Designing a nanobody against a Corynebacterium cupin

Our target is a cupin type-2 domain-containing protein from Corynebacterium, or possibly one domain of it.

The target sequence: MNPSIPGLTITELPESLARPETERRLPSTGRIFKAPGADIISFTFSPGQVLGDHHAPYPITVHCLIGEVDFAIGEDTIRMKEGTLLHLEEGITHHVQATADATEPATILVSLLTGGREAQQ

The starting nanobody, numbered sequentially along its chain: EVQLVESGGGLVQPGGSLRLSCAASDYNFDLYFMGWYRQAPGKGREFVAAILLGGIKDYADSVKGRFTISRDNSKNTVYLQMNSLRAEDTAVYYCAADESGRTNKEYWGQGTQVTVSS

Predicted starting complex, target first:
């Protein structure tokens, strides 16, 4: 039940989190919400899935909510476990993948910190 | 419901180029994932390329350096530029999209045939 209060956006996790998808190499995605200043997306990584090298046109936070993922910048890799939260400046190339030993899906929450502007192509 | 319509397939000689288009019928920008898959006769459907909102792109290894995915949000359209085509690129190419947030539903187009033959 989400009250209608001006300027307030509420959603409930985990029901809005991306459900596992096994038919492809990319993780499944699920928008949590898009609001002024922030665009919130979940990614769920089944074993073997990879979101290859990319960058965002905004600063981001990445919060590991379920399971573990490997978050890589260049040759450096950070094992994100449940509760790990990081911030990454815009334009920095990274990739995220299911851990090599994964047997269950893992979910991260990504906040694109847009500051009220739209992404450019 | 989102409807996806592919176009731009055809017959081309090896080394040639084609540009595929996929137009989404829904003006809403809730589609965070848009991508291309292909299916050759007698084979399973395989991933080709994807673009997410925000410009994140990924490609299958077999097409890297030859194919380029792009997106025009003002037209709700994704493109696949295919260069240096080879006989093994012959397939039906499908546009696909994920509906984010509510249902995790996938949408698929009807497909467009690409044939690379000398």
């Amino acid at each position: 039940m989400n009250p209608s209060i001006p300027g307030l956006t509420i959603t409930e996790l985990p029901e809005s989190l991306a459900r596992p998808e096994t038919e492809r190499r990319l993780p499944s995605t699920g928008r949590i919400f898009k609001a002024p200043g922030a665009d919130i997306i979940s990614f769920t990584f089944s074993p073997g899935q990879v979101l290859g090298d990319h960058h965002a046109p905004y600063p981001i936070t990445v919060h590991c909510l379920i399971g573990e993922v490997d978050f890589a910048i260049g040759e450096d890799t950070i094992r994100m476990k449940e509760g790990t939260l990081l911030h990454l400046e815009e334009g920095i190339t990274h990739h995220v993948q299911a851990t090599a030993d994964a047997t269950e899906p893992a979910t991260i929450l990504v906040s694109l910190l847009t500051g009220g502007r739209e992404a450019q192509q | 419901e989102v409807q996806l319509v592919e176009s731009g397939g055809g017959l081309v000689q090896p080394g040639g180029s084609l540009r595929l288009s996929c137009a989404a019928s829904d003006y809403n920008f809730d589609l965070y994932f848009m991508g291309w898959y292909r299916q050759a006769p007698g084979k399973g459907r395989e991933f080709v390329a994807a673009i997410l909102l925000g410009g994140i792109k990924d490609y299958a290894d077999s097409v890297k350096g030859r194919f380029t995915i792009s997106r025009d949000n003002s037209k709700n359209t994704v493109y696949l530029q295919m260069n240096s085509l080879r006989a093994e690129d012959t397939a039906v190419y499908y546009c696909a999209a994920d509906e984010s947030g509510r249902t995790n539903k996938e949408y698929w187009g009807q497909g467009t045939q690409v044939t690379v033959s000398s």

Every structure and binding outcome here is a computational prediction, and none comes from an assay.

We begin with Phe33→Trp/Gly54→Leu, in the binder's CDR1 and CDR2. The predicted verdict is an equivalent binder. Both edits add hydrophobic bulk, but neither the starting design nor the mutant settles into a reliable pose, so we have no contacts to interpret. The starting design remains the running best.

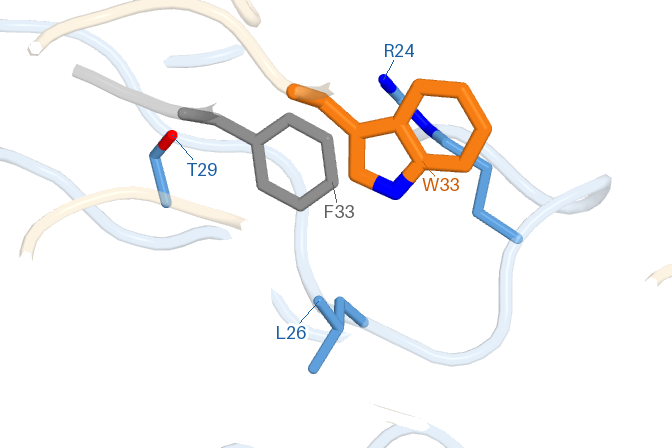
Phe33→Trp near target Arg24, Leu26 and Thr29, with the old side chain gray, the new one orange and target residues blue, as in all close-ups. Dashes in these pictures mark polar contacts in a single prediction; some don't hold up in repeat predictions, and the text doesn't count them.

The Asp58→Phe mutant, in CDR2, should bind less tightly than the running best. An aromatic ring replaces a small acid, but with both poses uncertain, contacts cannot explain the loss. We keep Asp58.

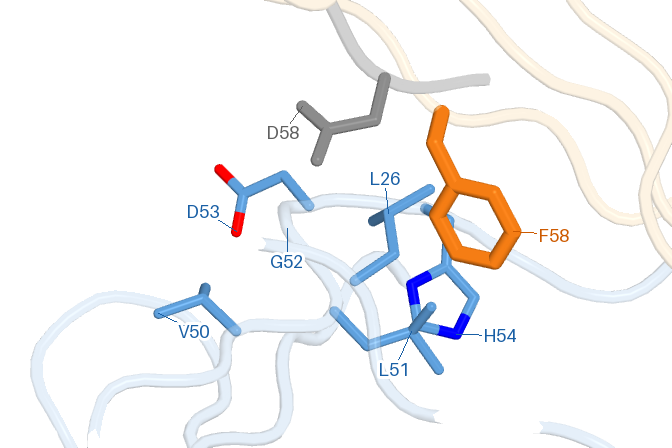
Asp58→Phe near target Leu26 and the stretch from Val50 to His54.

Leu31→Asp/Asn104→Gln, in CDR1 and CDR3, produces tighter predicted binding than the running best. A credible pose now appears. The binder's Asp31 grazes target Lys34, a suitable partner for an acid, while Gln104 makes no consistent contact. These sparse contacts do not tell us which edit is responsible, and both go forward.

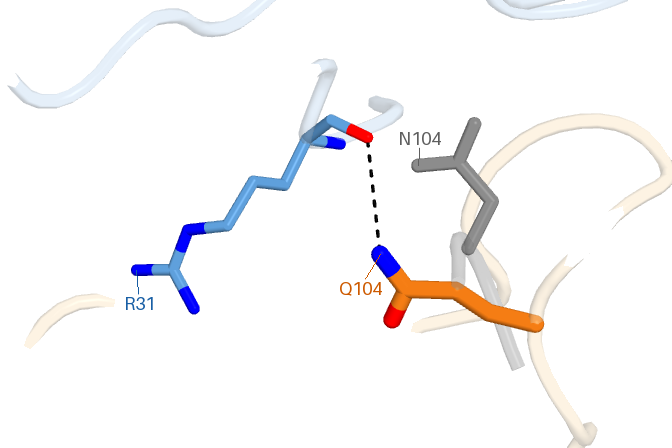
Asn104→Gln near target Arg31, with the old binder laid onto the new pose.

With Asp58→Tyr/Asp98→Gln, the modelled grip is looser than before. In the running best, Asp58 lies against the target's Arg25 and Leu26, hydrogen bonding to their backbone and forming a salt bridge with Arg25. Asp98, in CDR3, hydrogen bonds to target Thr29. Removing both acids leaves no dependable pose. We cannot divide the blame, though this again suggests that a ring is a poor substitute for Asp58. Both acids stay.

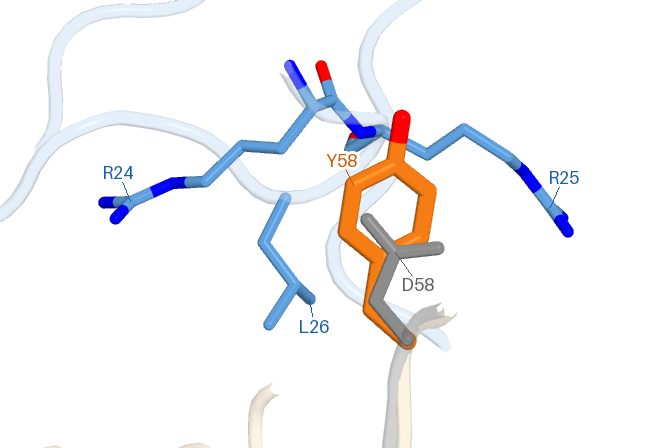
Asp58→Tyr beside target Arg24, Arg25 and Leu26, with the mutant laid onto the earlier pose.

For Gly101→Pro, in CDR3, the computed verdict is an equivalent binder. Glycine only brushes target Ser16, Leu17 and Gly30. Proline rests more fully against Ser16 and Gly30, and the binder's Asp98 gains a hydrogen bond to the backbone of target Thr29. The added contact brings no clear benefit, so we keep glycine.

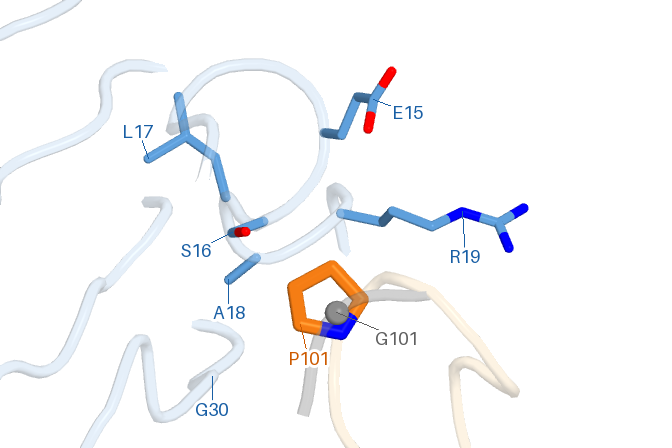
Gly101→Pro beside target Glu15 through Arg19, and Gly30.

The Tyr32→Leu/Asp98→Asn mutant should bind about as well as the running best. The pose shifts. In CDR1, Tyr32 leaned on target Arg31, whereas leucine reaches Thr29, Gly30 and Ile41 as well. Meanwhile, Asn98 only skims Thr29, where the acid made a hydrogen bond. A packing gain may offset a polar loss, and we take neither edit.

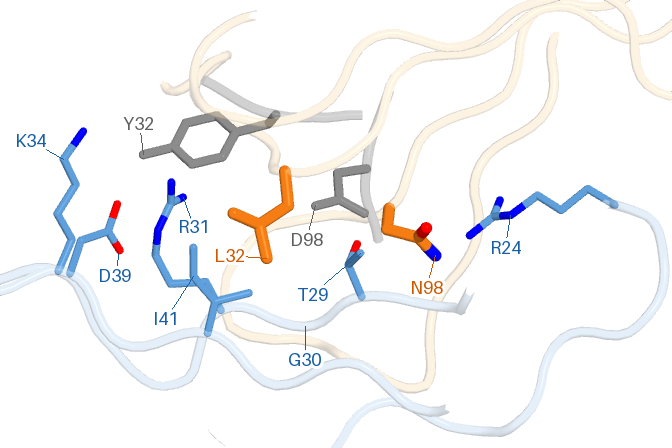
Tyr32→Leu/Asp98→Asn near target Arg24, Thr29, Gly30, Arg31 and Ile41.

Leu52→Ala/Ser100→Gly, in CDR2 and CDR3, produces equivalent predicted binding. Alanine gives up most of leucine's contact with target Leu26, but the binder's neighboring Leu53 picks up target Phe43, perhaps compensating. Position 100 trades a faint touch on target Arg31 for faint touches on Thr29 and Gly30. The running best stands.

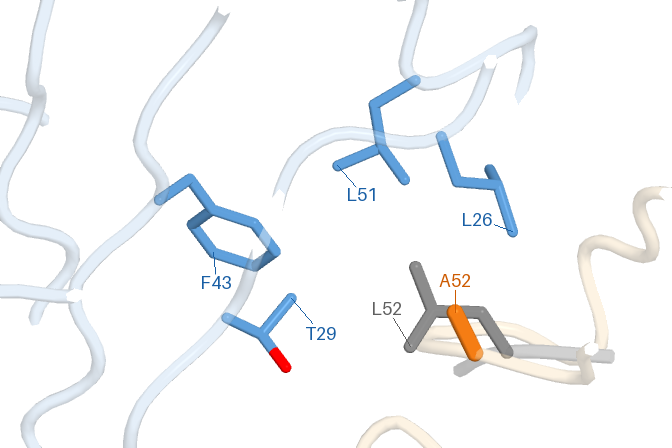
Leu52→Ala among target Leu26, Thr29, Phe43 and Leu51.

With Ser100→Arg, the predicted grip is tighter than before. Serine scarcely reached target Arg31. Arginine lies along the target's Ala18, Glu21 and Ser28 and forms a salt bridge with Glu21, while its backbone hydrogen bonds to those of Arg19 and Thr29. The binder's Asp30 also settles against target Arg31. A long, positive side chain plausibly suits this loop because it can reach the acid there. Arg100 goes forward.

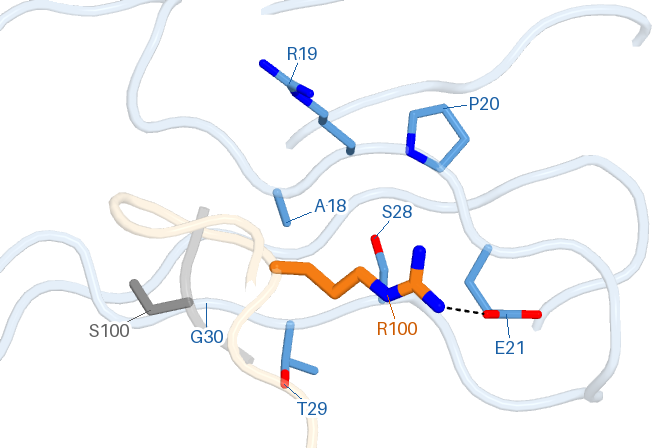
Ser100→Arg beside target Ala18 through Glu21 and Ser28 through Gly30.

Next comes Asp98→Asn, on its own. The predicted verdict is a severely impaired binder. In the running best, Asp98 now forms a salt bridge with target Arg24, despite sitting near the negative Glu21. Asparagine has almost the same shape but no charge, and the pose becomes unreliable. This edit was tolerated alongside Leu32 when position 100 was serine, so the need for the charge may have arrived with Arg100. We keep Asp98.

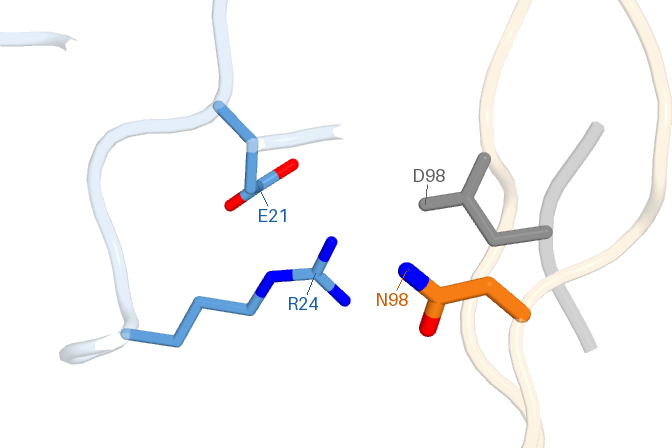
Asp98→Asn near target Glu21 and Arg24.

The Leu53→Phe mutant, in CDR2, should bind about as tightly as the running best. Leucine just reached target Arg31, while phenylalanine covers Thr29, Gly30, Arg31 and Ile41 in a shifted pose. The binder's Asp31 gains a salt bridge to Arg31, and its Phe33 and Phe47 meet target Leu26. However, its Tyr32 leaves Thr29 and Ile41, and its Asp30 loses packing against Arg31. This looks like an even trade, and leucine stays.

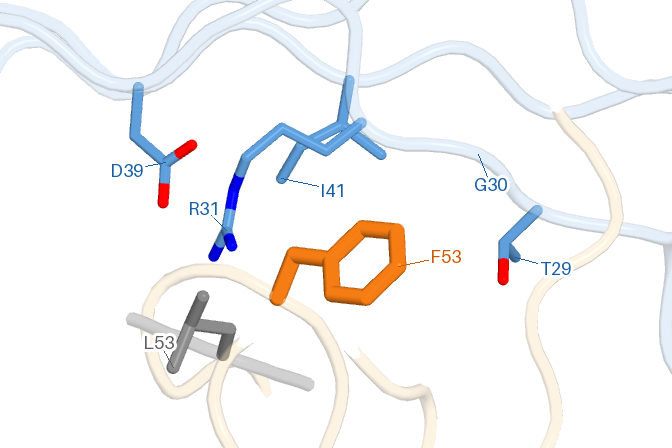
Leu53→Phe against target Thr29, Gly30, Arg31 and Ile41, with the old binder laid onto the new pose.

Ala50→Thr/Leu53→Ile/Tyr59→Glu, all in CDR2, produces looser predicted binding. Previously, Ala50 and Leu53 lightly touched target Leu26 and Arg31, respectively, and Tyr59's backbone hydrogen bonded to target Arg25. The mutant has no trustworthy pose. The branching of threonine and isoleucine, or the new charge, might disturb the loop, but we cannot single out a cause. We drop all three.

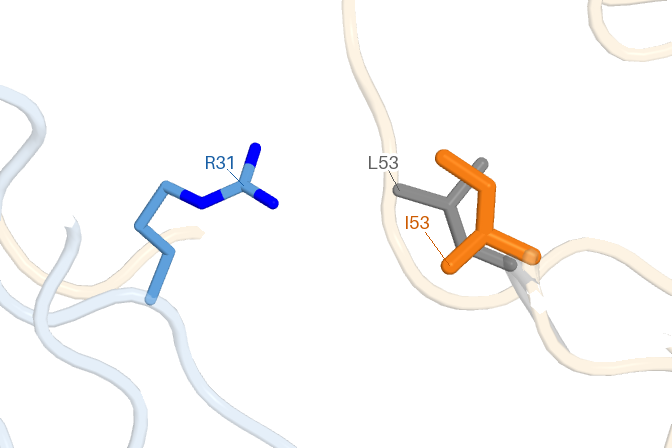
Leu53→Ile near target Arg31.

With Asp30→Asn/Leu53→Phe, the computed grip is looser than before. The binder's Asp30, in CDR1, lay against target Arg31 and formed a salt bridge with it, while Leu53 grazed the same residue. Now the pose is uncertain. Since Phe53 alone made little difference, suspicion falls on Asn30, which cannot supply the charge this arrangement seems to use. Neither edit is kept.

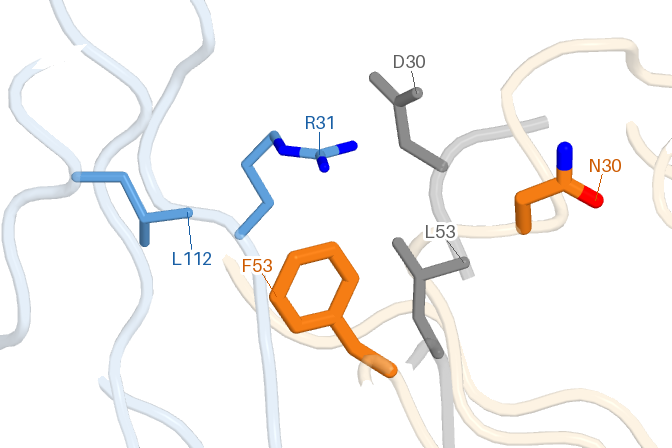
Asp30→Asn/Leu53→Phe near target Arg31 and Leu112, with the mutant laid onto the earlier pose.

Now take Asp30→Ile/Asp31→Gln/Phe33→Asp, all in CDR1. The predicted verdict is an improved binder. Ile30 exchanges the salt bridge to target Arg31 for a hydrogen bond from its own backbone, and Gln31 brushes that arginine where Asp31 had no stable partner. Phe33 merely rested on target Arg24, whereas Asp33 forms a salt bridge with it and nestles against Thr29 with a hydrogen bond.

The pose shifts, bringing the binder's Leu53 onto target Thr29, Gly30 and Arg31, while its Tyr32 leaves Thr29 and Ile41 and its Phe47 leaves Arg24. An acid is a natural match for Arg24, and the new arrangement apparently manages without one at position 30. Still, the credit belongs to the set, and all three go forward.

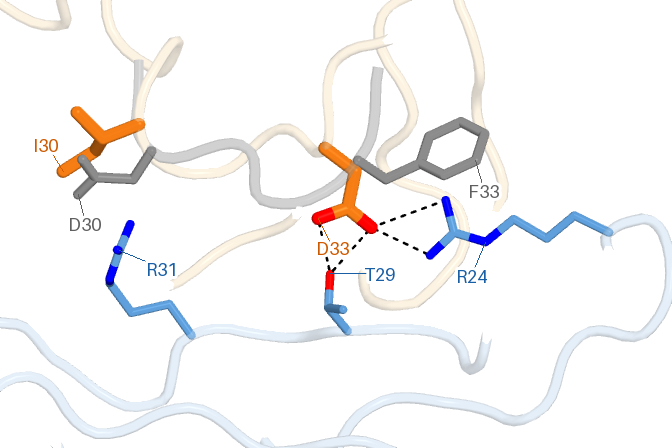
Phe33→Asp and Asp30→Ile beside target Arg24, Thr29 and Arg31.

The Asp33→Tyr/Leu53→Met/Asp98→Leu mutant should bind far less tightly than the running best. Both acids formed salt bridges with target Arg24, Asp33 also bonded to Thr29, and Leu53 covered the target's strand surface from Thr29 to Arg31, along with Ile41. No convincing pose survives. Leaving Arg24 without its acidic partners is a likely cause, although methionine may contribute. The running best is unchanged.

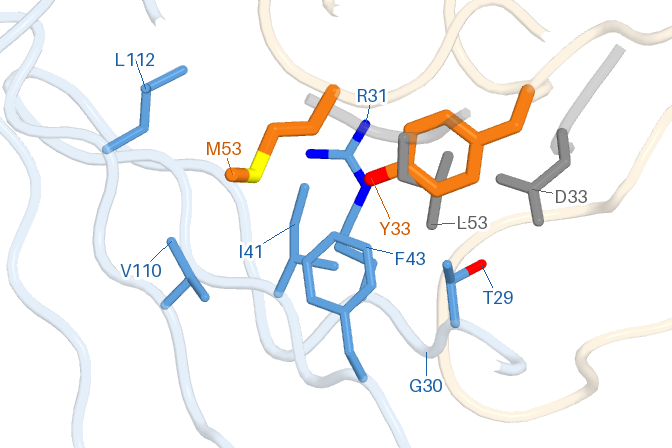
Leu53→Met and Asp33→Tyr near target Thr29, Gly30, Arg31, Ile41 and Phe43.

Ile30→Asp/Arg100→Ser produces looser predicted binding than the running best. The binder's Asp30 keeps the backbone bond to target Arg31 and adds a salt bridge to Lys34. Arg100 had bridged to target Glu21 and Glu23, though uncomfortably close to the positive Arg24, and serine only skims Thr29 and Gly30. The binder's Gly101 also loses its backbone bond to target Arg19, and its Arg102 leaves Gly30. These CDR3 losses may outweigh the new bridge, and we keep neither edit.

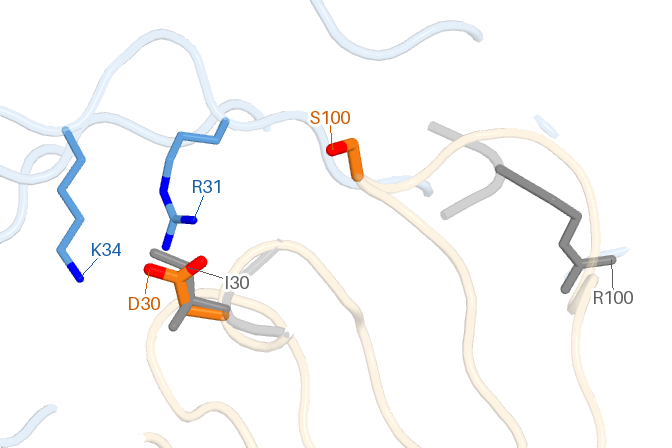
Arg100→Ser and Ile30→Asp, with target Arg31 and Lys34 drawn and the old binder laid onto the new pose.

With Asp98→Thr, the predicted grip is much looser than before. The salt bridge to target Arg24 dwindles to a glancing contact. Arg100 loses its bridge to target Glu23, and Gly101 and Arg102 again let go of Arg19 and Gly30. There are gains, with the binder's Asp61 bridging to target Arg25 and Arg100 reaching Ser28 and the Arg19 backbone, but they are not enough. Perhaps Asp98 is what lets the positive Arg100 sit near the positive Arg24. The acid stays.

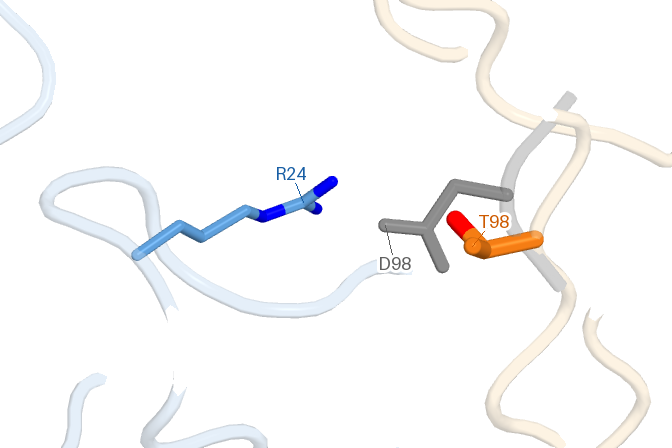
Asp98→Thr beside target Arg24.

Now consider Asp98→Thr/Arg100→Ser. The computed verdict is an improved binder. Thr98 again only grazes target Arg24, and Ser100 rests on Gly30 in place of arginine's bridges to Glu21 and Glu23. The binder's Asp33 loses its bridge to Arg24, and its Leu53 and Arg102 leave Gly30. In return, Gly101 bonds backbone to backbone with target Thr29, Thr103's backbone bonds to Arg19, and Arg102 meets Glu15 in the target's helix.

Notice that this mutant differs from the previous one only at position 100. The two positions appear coupled: removing the acid alone may leave Arg100 repelled by Arg24, while removing both charges may let CDR3 settle closely along the target. Both edits go forward.

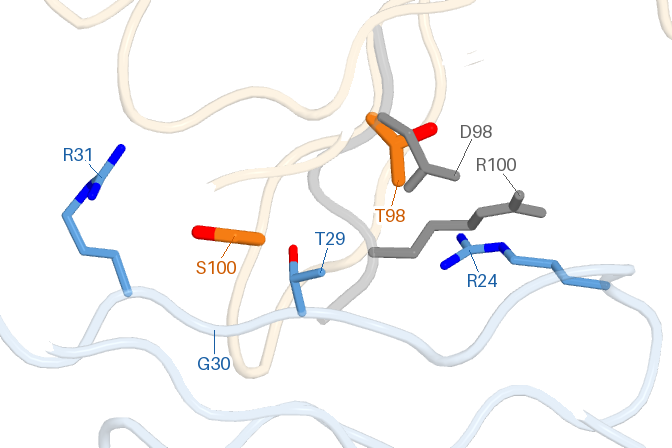
Arg100→Ser/Asp98→Thr near target Arg24, Thr29, Gly30 and Arg31, with the old binder laid onto the new pose.

The Gln104→Asn mutant should bind far less tightly than the running best. Gln104 now tucks among the target's Arg19, Glu21 and Arg24, hydrogen bonding to Arg24 through both backbone and side chain, and to the Thr29 backbone. Asparagine, one carbon shorter, manages only a bond to the Arg19 backbone.

The binder's Tyr59 and Gly101 also lose their bonds to target Arg25 and Arg19, and its Gln31 swaps packing against Arg31 for a hydrogen bond. Asp33 regains its bridge to Arg24 and Ser100 bonds to Thr29, without making up the loss. The amide group is the same, so reach probably matters. We keep glutamine.

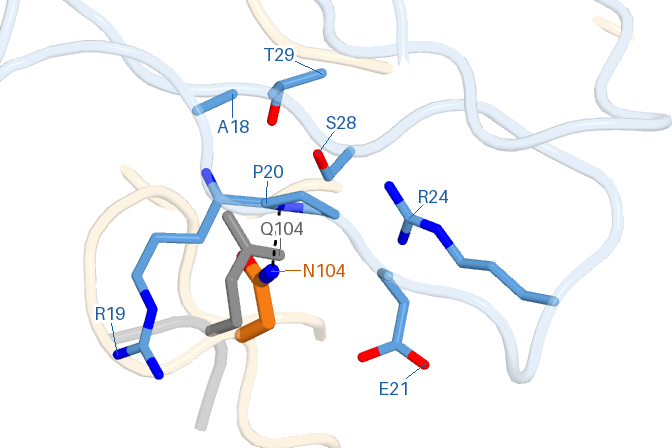
Gln104→Asn among target Ala18 through Glu21, Arg24, Ser28 and Thr29.

Gln104→Ser produces much looser predicted binding than the running best. Glutamine's network gives way to a faint contact with target Glu21. Again the binder's Gln31, Tyr59 and Gly101 lose contacts with target Arg31, Arg25 and Arg19, respectively, and again Asp33's restored bridge to Arg24 does not compensate. A short polar side chain seems unable to span this site, so Gln104 stays.

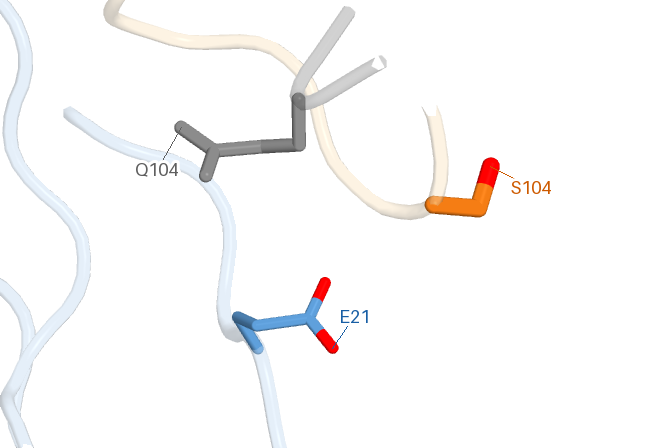
Gln104→Ser near target Glu21, with the old binder laid onto the new pose.

The overall best is therefore the design that emerged from Asp98→Thr/Arg100→Ser. It differs from the start by Asp30→Ile/Leu31→Gln/Phe33→Asp/Asp98→Thr/Asn104→Gln, has a confidently modelled interface, and is predicted to bind far more tightly.

Its sequence: EVQLVESGGGLVQPGGSLRLSCAASDYNFIQYDMGWYRQAPGKGREFVAAILLGGIKDYADSVKGRFTISRDNSKNTVYLQMNSLRAEDTAVYYCAATESGRTQKEYWGQGTQVTVSS

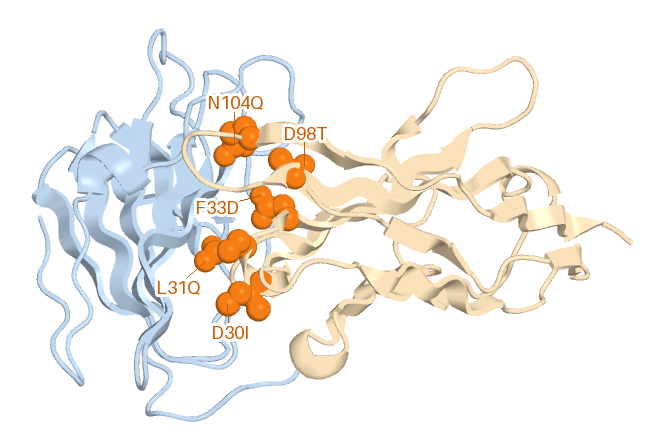
The whole final complex, with the target pale blue, the binder pale orange and the side chains that differ from the start as orange spheres.

So what does this target want? The predictions favor a binder that follows its arginine-rich loop and the adjoining strand. The clearest preference is for glutamine at binder position 104, long enough to link target Arg24 and Thr29. Nearby, the backbones of the binder's Gly101 and Thr103 hold target Arg19. Acids suit the loop's arginines, with binder Asp58 facing Arg25 and Glu106 facing Arg24, although Glu106 was never varied.

In CDR1, the favored set is Ile30 and Gln31 against target Arg31, with Asp33 hydrogen bonding to Thr29. CDR2 supplies hydrophobic cover: Leu52 on target Leu26 and Thr29, Leu53 on Thr29, Arg31 and Ile41, and the untested Ile56 on Phe43, Leu51 and His54. Extra bulk at position 53 brought no predicted gain.

The predictions argue against shortening Gln104, placing an aromatic ring at position 58, and keeping Arg100 without Asp98. They favor choosing binder positions 98 and 100 together, with the small, neutral pairing of threonine and serine coming out ahead, even at the cost of salt bridges.